# Fitting a helical minibinder to a loop and strand of an isochorismatase-like protein

How does a helix grip a surface that mixes exposed backbone, charged side chains and a few hydrophobic residues? Polar groups that give up water need replacement partners, while hydrophobic ones need a close-fitting cover. That is the problem posed by this site on a bacterial isochorismatase-like domain-containing protein.

Target sequence: MKKALIVIDVQNDYFEGGKYPLHKPQEALHQINRLEAYFKKIQQPIIYVQHINLMKGASFFEVNTSGVELHHDLNIGSKAIIIEKQYPNSFFKTNLLEILKNHAIEALVITGMMTHMCIDSTTRAAKEHGFNNLLIHDATATRDLVSADGKKVLATDVQTAYLWALMNFSQILSTNEFLENE

Starting binder, 93 residues: GNPALLASVAELRARVQRLNAEMLASPAFQTKDKNPRRVLRYRFRKAERALDLAADGRLSPEEQERQFRIAQQAFADMQELNVLVQEAYRRSQ

Modelled complex:
Amino acid sequence: MKKALIVIDVQNDYFEGGKYPLHKPQEALHQINRLEAYFKKIQQPIIYVQHINLMKGASFFEVNTSGVELHHDLNIGSKAIIIEKQYPNSFFKTNLLEILKNHAIEALVITGMMTHMCIDSTTRAAKEHGFNNLLIHDATATRDLVSADGKKVLATDVQTAYLWALMNFSQILSTNEFLENE
Amino acid sequence: GNPALLASVAELRARVQRLNAEMLASPAFQTKDKNPRRVLRYRFRKAERALDLAADGRLSPEEQERQFRIAQQAFADMQELNVLVQEAYRRSQ
Repeated sequence: MKKALIVIDVQNDYFEGGKYPLHKPQEALHQINRLEAYFKKIQQPIIYVQHINLMKGASFFEVNTSGVELHHDLNIGSKAIIIEKQYPNSFFKTNLLEILKNHAIEALVITGMMTHMCIDSTTRAAKEHGFNNLLIHDATATRDLVSADGKKVLATDVQTAYLWALMNFSQILSTNEFLENE
Repeated sequence: GNPALLASVAELRARVQRLNAEMLASPAFQTKDKNPRRVLRYRFRKAERALDLAADGRLSPEEQERQFRIAQQAFADMQELNVLVQEAYRRSQ
């Protein structure tokens, strides 16, 4: 089965010192680095998705800032594919589908940020397009959210709830489970 | 700090900057396909960041040397990217 690694929105603003830091984003990045090494070894595609907010003064991922750049500890290789997007769904108004078809990709190994937003929307869209999804849960990250009535939902609870829902659209694996099955 | 390391950093920085400029000026990097320029940006930024850290006297000598090796690898990756993109361009002509 031909697979592509998809690394979604692993960008500086989600990390310490950025405008929108997540819960333990470095732990997800560590797992992504392991997956990067594996996909380079097996010579299968690695696609990086960069979210860019084109509005001047955007709260995060503002164009032409250090915050919008892909994280400096990503191991972006010479054969990497980099896609820019403006919406949570990585397929929407991008060439992602064309790239996947041109590489005859059958399965998406989905990683990155945020679990409840870009990961959620991209995973659902990929299932609709007919891809076999493998969501690597410890290579994703999210943050504390606040409900409409002001109640805080902890990042760990957000992660659990969204992964439970996403089981309907993807296999859910840890990095170790994925690498052991390969 | 370490004069030999600082001299090596300066030499590698000049090579990184020269290669980056040559690649961006090349027709192979000026096509409608934006991906080569995007990848080059990140390899170049990796090299430049590592060179800055290798020259940072506030870091231990061991960390400065590690950062220099990271810069060397990033430079080699720029060279590999150039080979791949130039070959793809030649095939498209």

All structures and outcomes here come from computational prediction, and none has been tested experimentally.

The site is a loop running from about target E69 to A80, followed by a strand through E84. On binder helix 2, N35 and R38 meet the strand, V39, Y42 and R43 lie over the middle, and R45 and R49 reach target E69 and H72. Helix 3 touches target S78 and K79. Every mutation is in the binder, and each mutant is compared with the working design, meaning the best so far.

## 1. R38K+K46P

This mutant ranks lower than the start. Lysine keeps the salt bridge to target E84 but loses the arginine's hydrogen bond to the I82 backbone, and binder R45 comes off target E69. K46 only grazed the target, but proline may distort helix 2, so either mutation could be responsible.

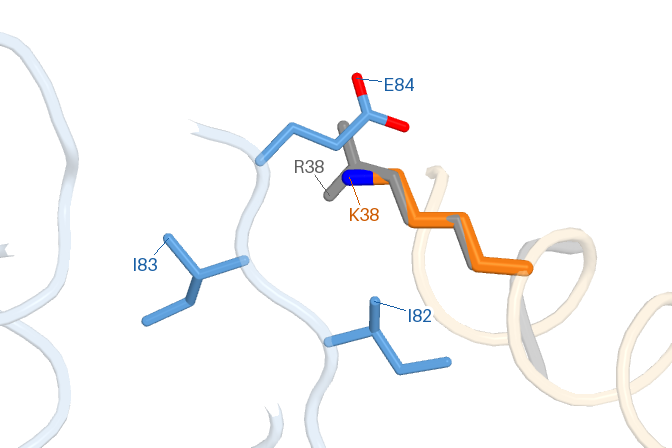
R38K near target I82, I83 and E84, with the old side chain in gray, the new one in orange and target residues in blue. In every panel, a dashed line is a polar contact in that particular model; the text counts only contacts that most of the models share.

## 2. N35Y+R43I+L81H

The calculation disfavors this combination. N35 hydrogen-bonds to the backbone of target A80 and I82, whereas tyrosine merely rests against I82. Isoleucine at 43 likewise gives up a bond to the target I76 backbone and lies against G77. H81 gains a bond to the target S78 backbone, apparently too little to compensate.

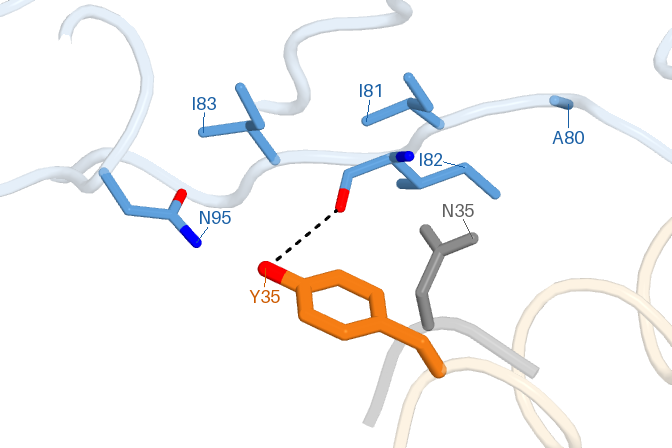
N35Y beside target A80, I81, I82 and I83.

## 3. R41L+L84D

The pair ranks below the working design. Aspartate turns a packing contact with target K79 into a salt bridge, while leucine loses R41's faint touch on target E69. An exposed salt bridge competes with water and may add little, though the contacts do not clearly explain the drop.

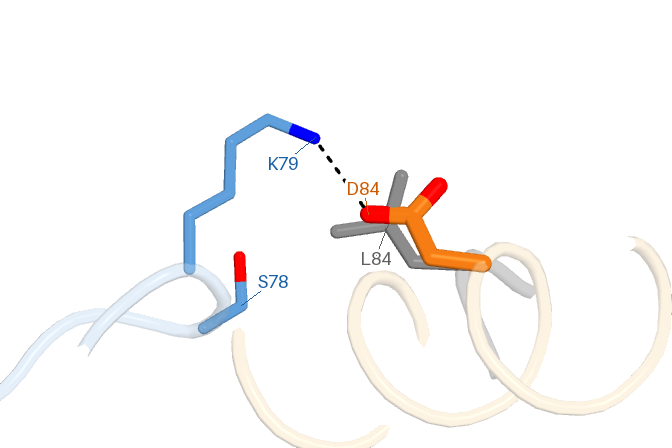
L84D with target S78 and K79.

## 4. R43K+R49E+L84Y

The ranking is essentially unchanged, and the working design stays. Lysine preserves the hydrogen bond to the target I76 backbone, and tyrosine packs against target K79 as leucine did. E49 nearly lets go of target H72, while binder R45 trades its E69 contact for a bond to the target L70 backbone. These positions may be tolerant, or gains and losses may cancel.

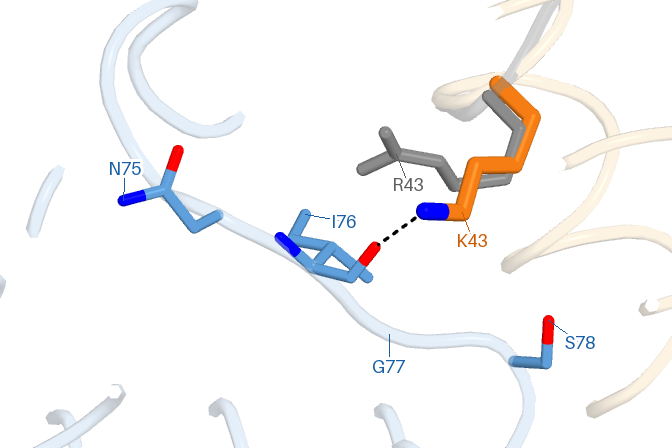
R43K along target N75, I76, G77 and S78.

## 5. N35Y+V39L+Y42L

This mutant ranks far lower, and the prediction cannot place it reliably. In the working design, V39 fits against target S78, A80 and I82. Y42 covers L70, I76 and I82 while hydrogen-bonding to Q50, E69 and the L70 backbone. With N35 also replaced, too much changes to single out a cause.

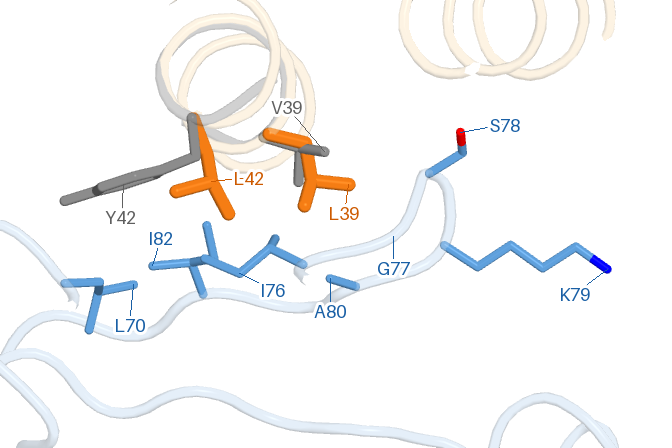
Y42L and V39L, overlaid on the earlier design's pose, with target L70, I76, S78, A80 and I82.

## 6. V39L+K46R

The calculation strongly disfavors these mutations, again giving no dependable complex. K46R conserves charge at a position that hardly meets the target, so suspicion falls on V39L, shared with mutant 5. Leucine reaches farther than valine and may crowd target A80 and I82, although it is not tested alone.

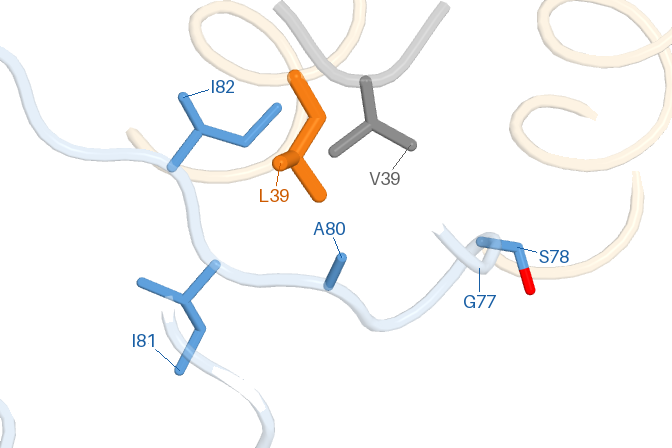
V39L facing target G77, S78, A80 and I82.

## 7. Y42T+R45L+L81Y

Ranking falls steeply, and the binder's placement becomes uncertain. Threonine is probably too short to cover the hydrophobic residues under Y42. Leucine also removes the positive charge beside target E69, and tyrosine adds bulk where L81 met target S78.

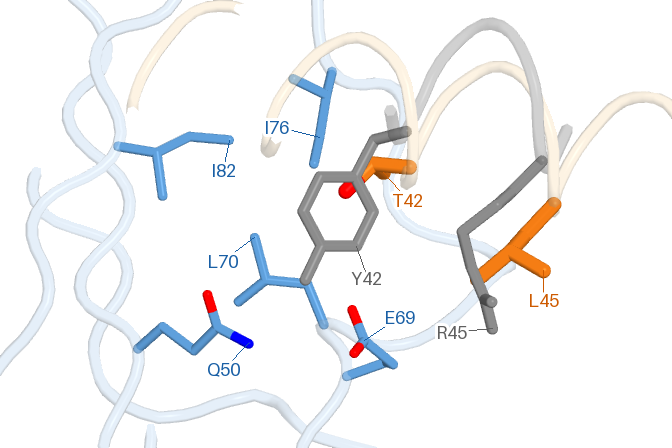
Y42T and R45L near target Q50, E69, L70, I76 and I82.

## 8. R38H+V39G+R43I

This set is disfavored, though it still docks. Histidine replaces the salt bridge to target E84 with a hydrogen bond and misses the I82 backbone. Glycine leaves little of V39's packing, and I43 again loses the bond to the target I76 backbone. As in mutants 1 and 2, lost backbone bonds accompany a lower rank.

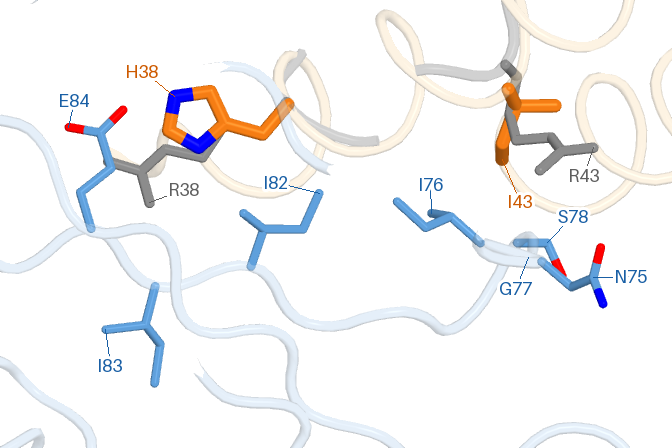
R38H and R43I with target I76, G77, I82 and E84.

## 9. Y42I+L81Q

The mutant lands far below the working design. Isoleucine still touches target L70, I76 and I82 but offers none of tyrosine's hydrogen bonds, and Q81 scarcely reaches target S78. Binder V39 loses S78 and A80, while R43 shifts toward S78. Hydrophobic character alone may not be enough at 42.

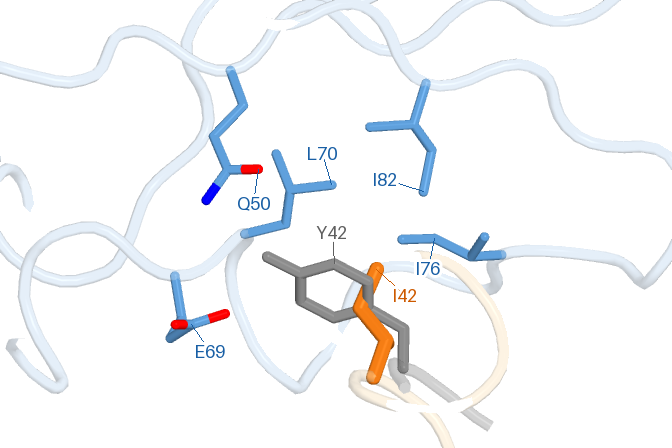
Y42I among target Q50, E69, L70, I76 and I82.

## 10. Y42N+R45Y+E80T

These mutations are heavily disfavored, with no trustworthy docking. Asparagine can hydrogen-bond, but it is a small, polar cover for target L70, I76 and I82. Removing R45's charge near target E69 and shortening E80 beside target S78 may add to the loss.

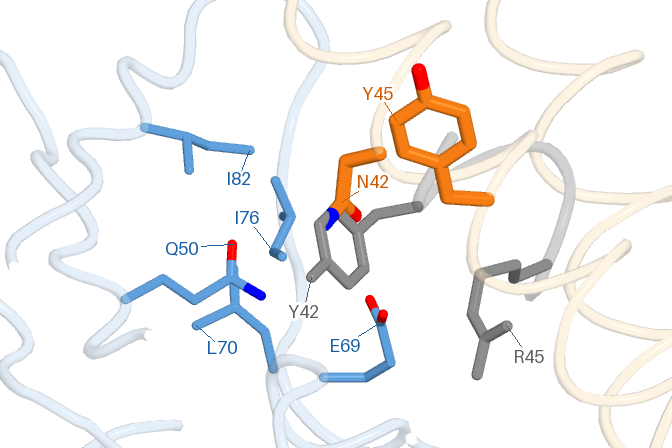
Y42N and R45Y beside target E69, L70, I76 and I82.

## 11. Y42T+E80Q

This pair also ranks much lower and finds no settled position. E80Q keeps about the same size next to target S78, making the missing ring at 42 the likelier cause. Mutant 7 shares Y42T and fares similarly.

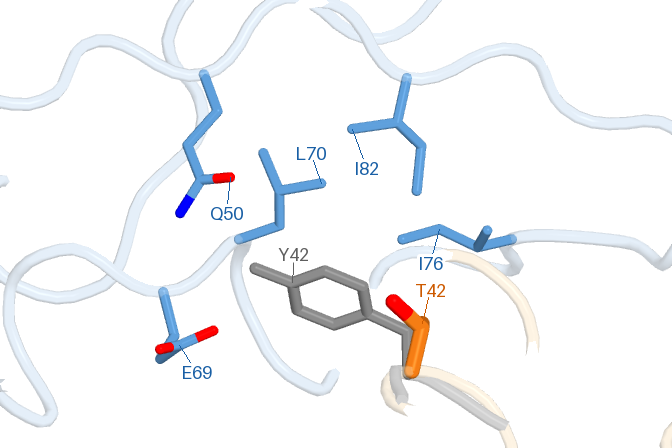
Y42T, superimposed on the earlier design's pose, with target Q50, E69, L70, I76 and I82.

## 12. R38H+R45H

The calculation ranks this mutant far lower and leaves its placement unresolved. The arginines lay against target E84 and E69, and histidine is shorter and mostly neutral. Since H38 still docks in mutant 8, R45 may matter more than its modest contact suggests, perhaps through charge.

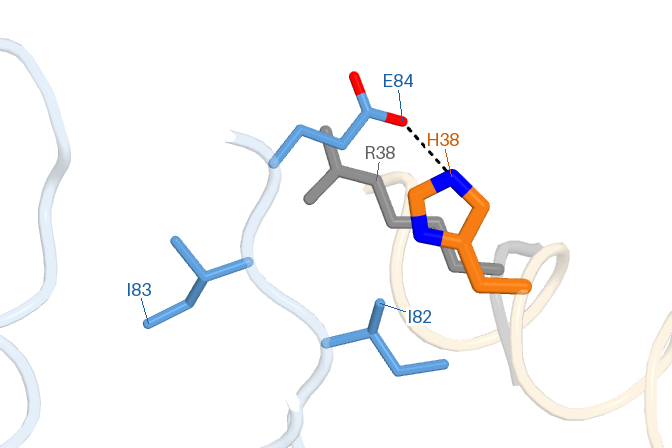
R38H next to target I82, I83 and E84.

## 13. R38Y+R49Y

The double tyrosine is strongly disfavored, and no reliable complex emerges. Tyrosine cannot reproduce R38's salt bridge to target E84, and R49's hold on target H72 is also at stake. Mutant 4 tolerates a change at 49, which points toward 38, though a bulky ring could be troublesome at either.

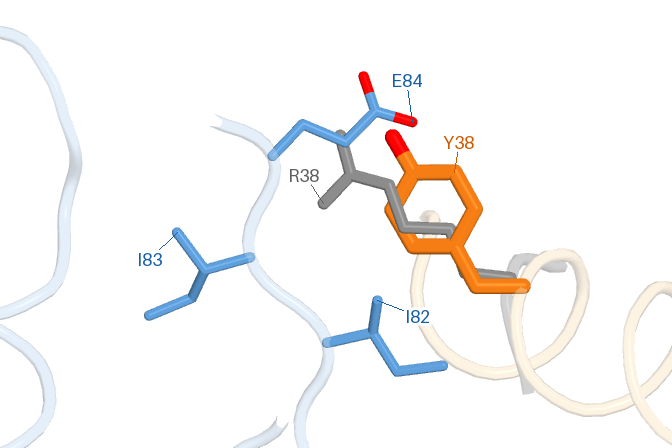
R38Y by target I82, I83 and E84.

## 14. Y42F+R49H

This mutant ranks higher and becomes the working design. Phenylalanine loses all of tyrosine's hydrogen bonds and its contacts with target E69 and I82, and packs against L70, H72, L74 and I76. Histidine at 49 both packs against and hydrogen-bonds to target H72, as arginine did. Binder R43 gains a bond to target S78, while V39 loses S78 and A80.

Without its hydroxyl, the ring may settle better into the hydrophobic part of the loop, although the two mutations are not separated. This also suggests that I42 in mutant 9 lacked the ring's shape more than the hydrogen bonds.

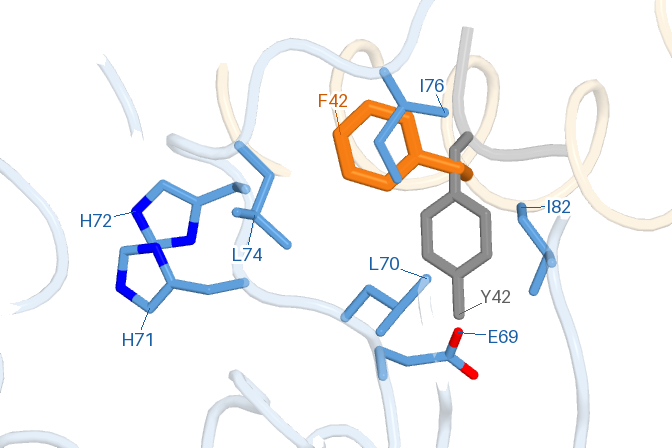
Y42F with target L70, H72, L74, I76 and I82.

## 15. F42L+R45P+L84A

Against the new working design, this combination ranks far lower and has no well-defined placement. Leucine removes the flat ring from the loop, and proline both replaces the arginine beside target E69 and threatens helix 2. L84 now only brushes target S78, so its replacement probably matters least.

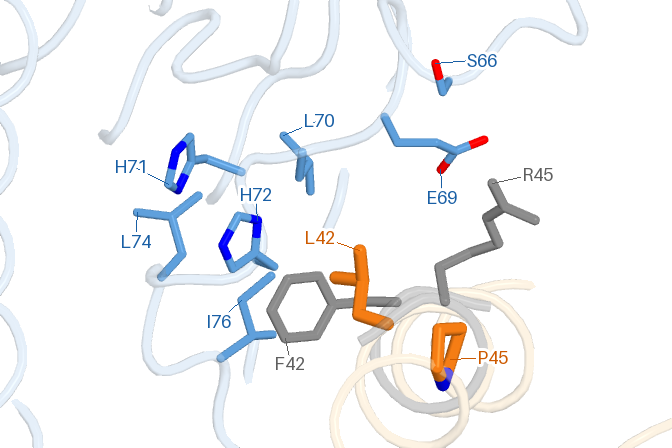
F42L and R45P near target E69, L70, H72, L74 and I76.

## 16. N35Q+F42L

The calculation sharply disfavors this pair, with docking again uncertain. Glutamine keeps the amide, but its extra length may misalign the bonds to the backbone of target A80 and I82. Leucine at 42 again accompanies a large drop, this time without a proline, supporting a preference for an aromatic ring.

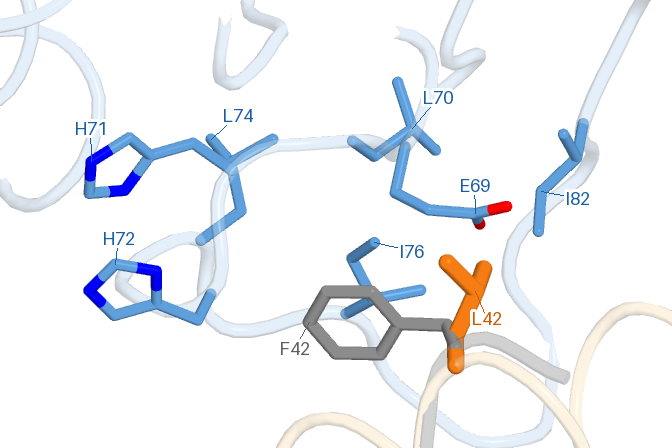
F42L among target L70, H72, L74 and I76.

## 17. A47G+E48M+H49R

This mutant is favored by the calculation and becomes the working design, carrying F42 forward. The restored R49 makes the same kinds of contact with target H72 as histidine, and neither 47 nor 48 consistently touches the target before or after. The contacts therefore do not explain the gain. Greater positive charge or a subtle adjustment of helix 2 could contribute.

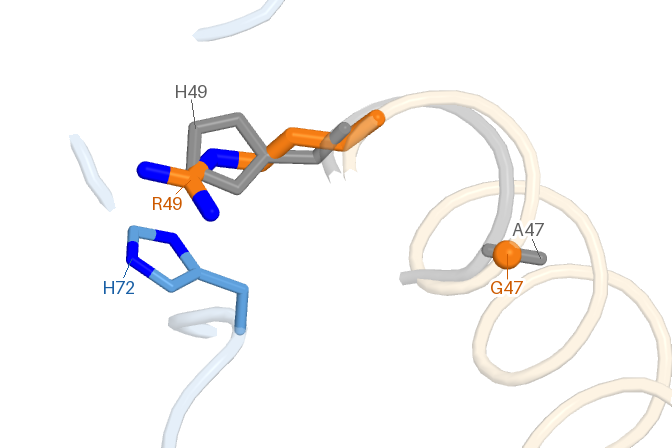
H49R and A47G, shown with target H72.

## 18. F42N+K46E+R49H

The result ranks far lower, without a credible placement, and is not kept. Asparagine takes the ring away from target L70, H72, L74 and I76. K46 now hydrogen-bonds to the target H72 backbone, and glutamate cannot act as a donor in its place. H49 is accommodated in mutant 14, so the other mutations are likelier causes.

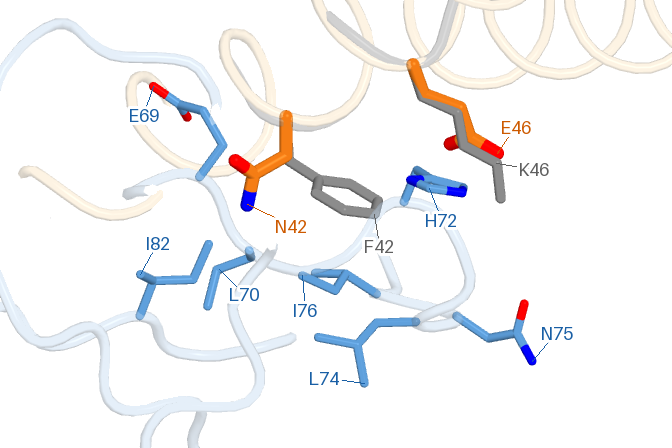
F42N and K46E, laid onto the earlier design's pose, with target L70, H72, L74 and I76.

## The best design and what the target asks for

Mutant 17 is the best overall. It differs from the start by Y42F+A47G+E48M and ranks above it, with a confidently predicted interface.

Final sequence: GNPALLASVAELRARVQRLNAEMLASPAFQTKDKNPRRVLRFRFRKGMRALDLAADGRLSPEEQERQFRIAQQAFADMQELNVLVQEAYRRSQ

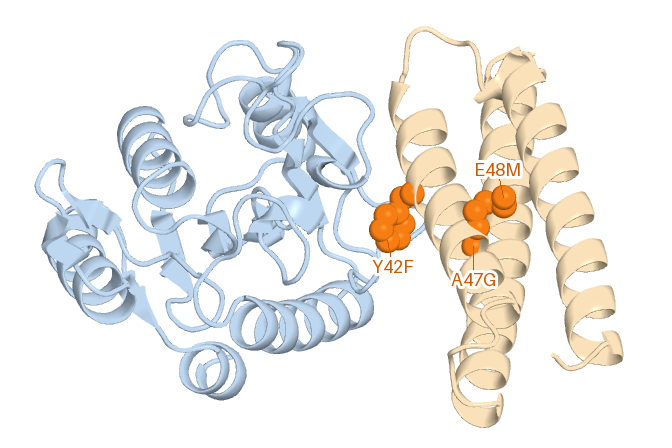
The whole final complex, with the target in pale blue, the binder in pale orange and side chains that differ from the start as orange spheres.

The predictions favor an aromatic ring at binder position 42, with phenylalanine against target L70, H72, L74 and I76 in the best design. Every mutant with leucine, isoleucine, threonine or asparagine there ranks far lower, though each carries other mutations too. Nearby, compact V39 appears to suit target I82 better than leucine or glycine.

Around this center, the predictions favor donors that reach the target's backbone: N35 for A80 and I82, R38 for I82, arginine or lysine at 43 for I76, and K46 for H72. Positive side chains complement the target's acids, with R38 forming a salt bridge to E84, and R41 and R45 to E69 in the final model. Arginine or histidine at 49 can engage target H72, while binder E80 and L81 meet target S78.

The calculations argue against losing the ring at 42, enlarging 39, trading backbone hydrogen bonds for simple packing, removing the arginines beside target E69 and E84, or putting proline into helix 2.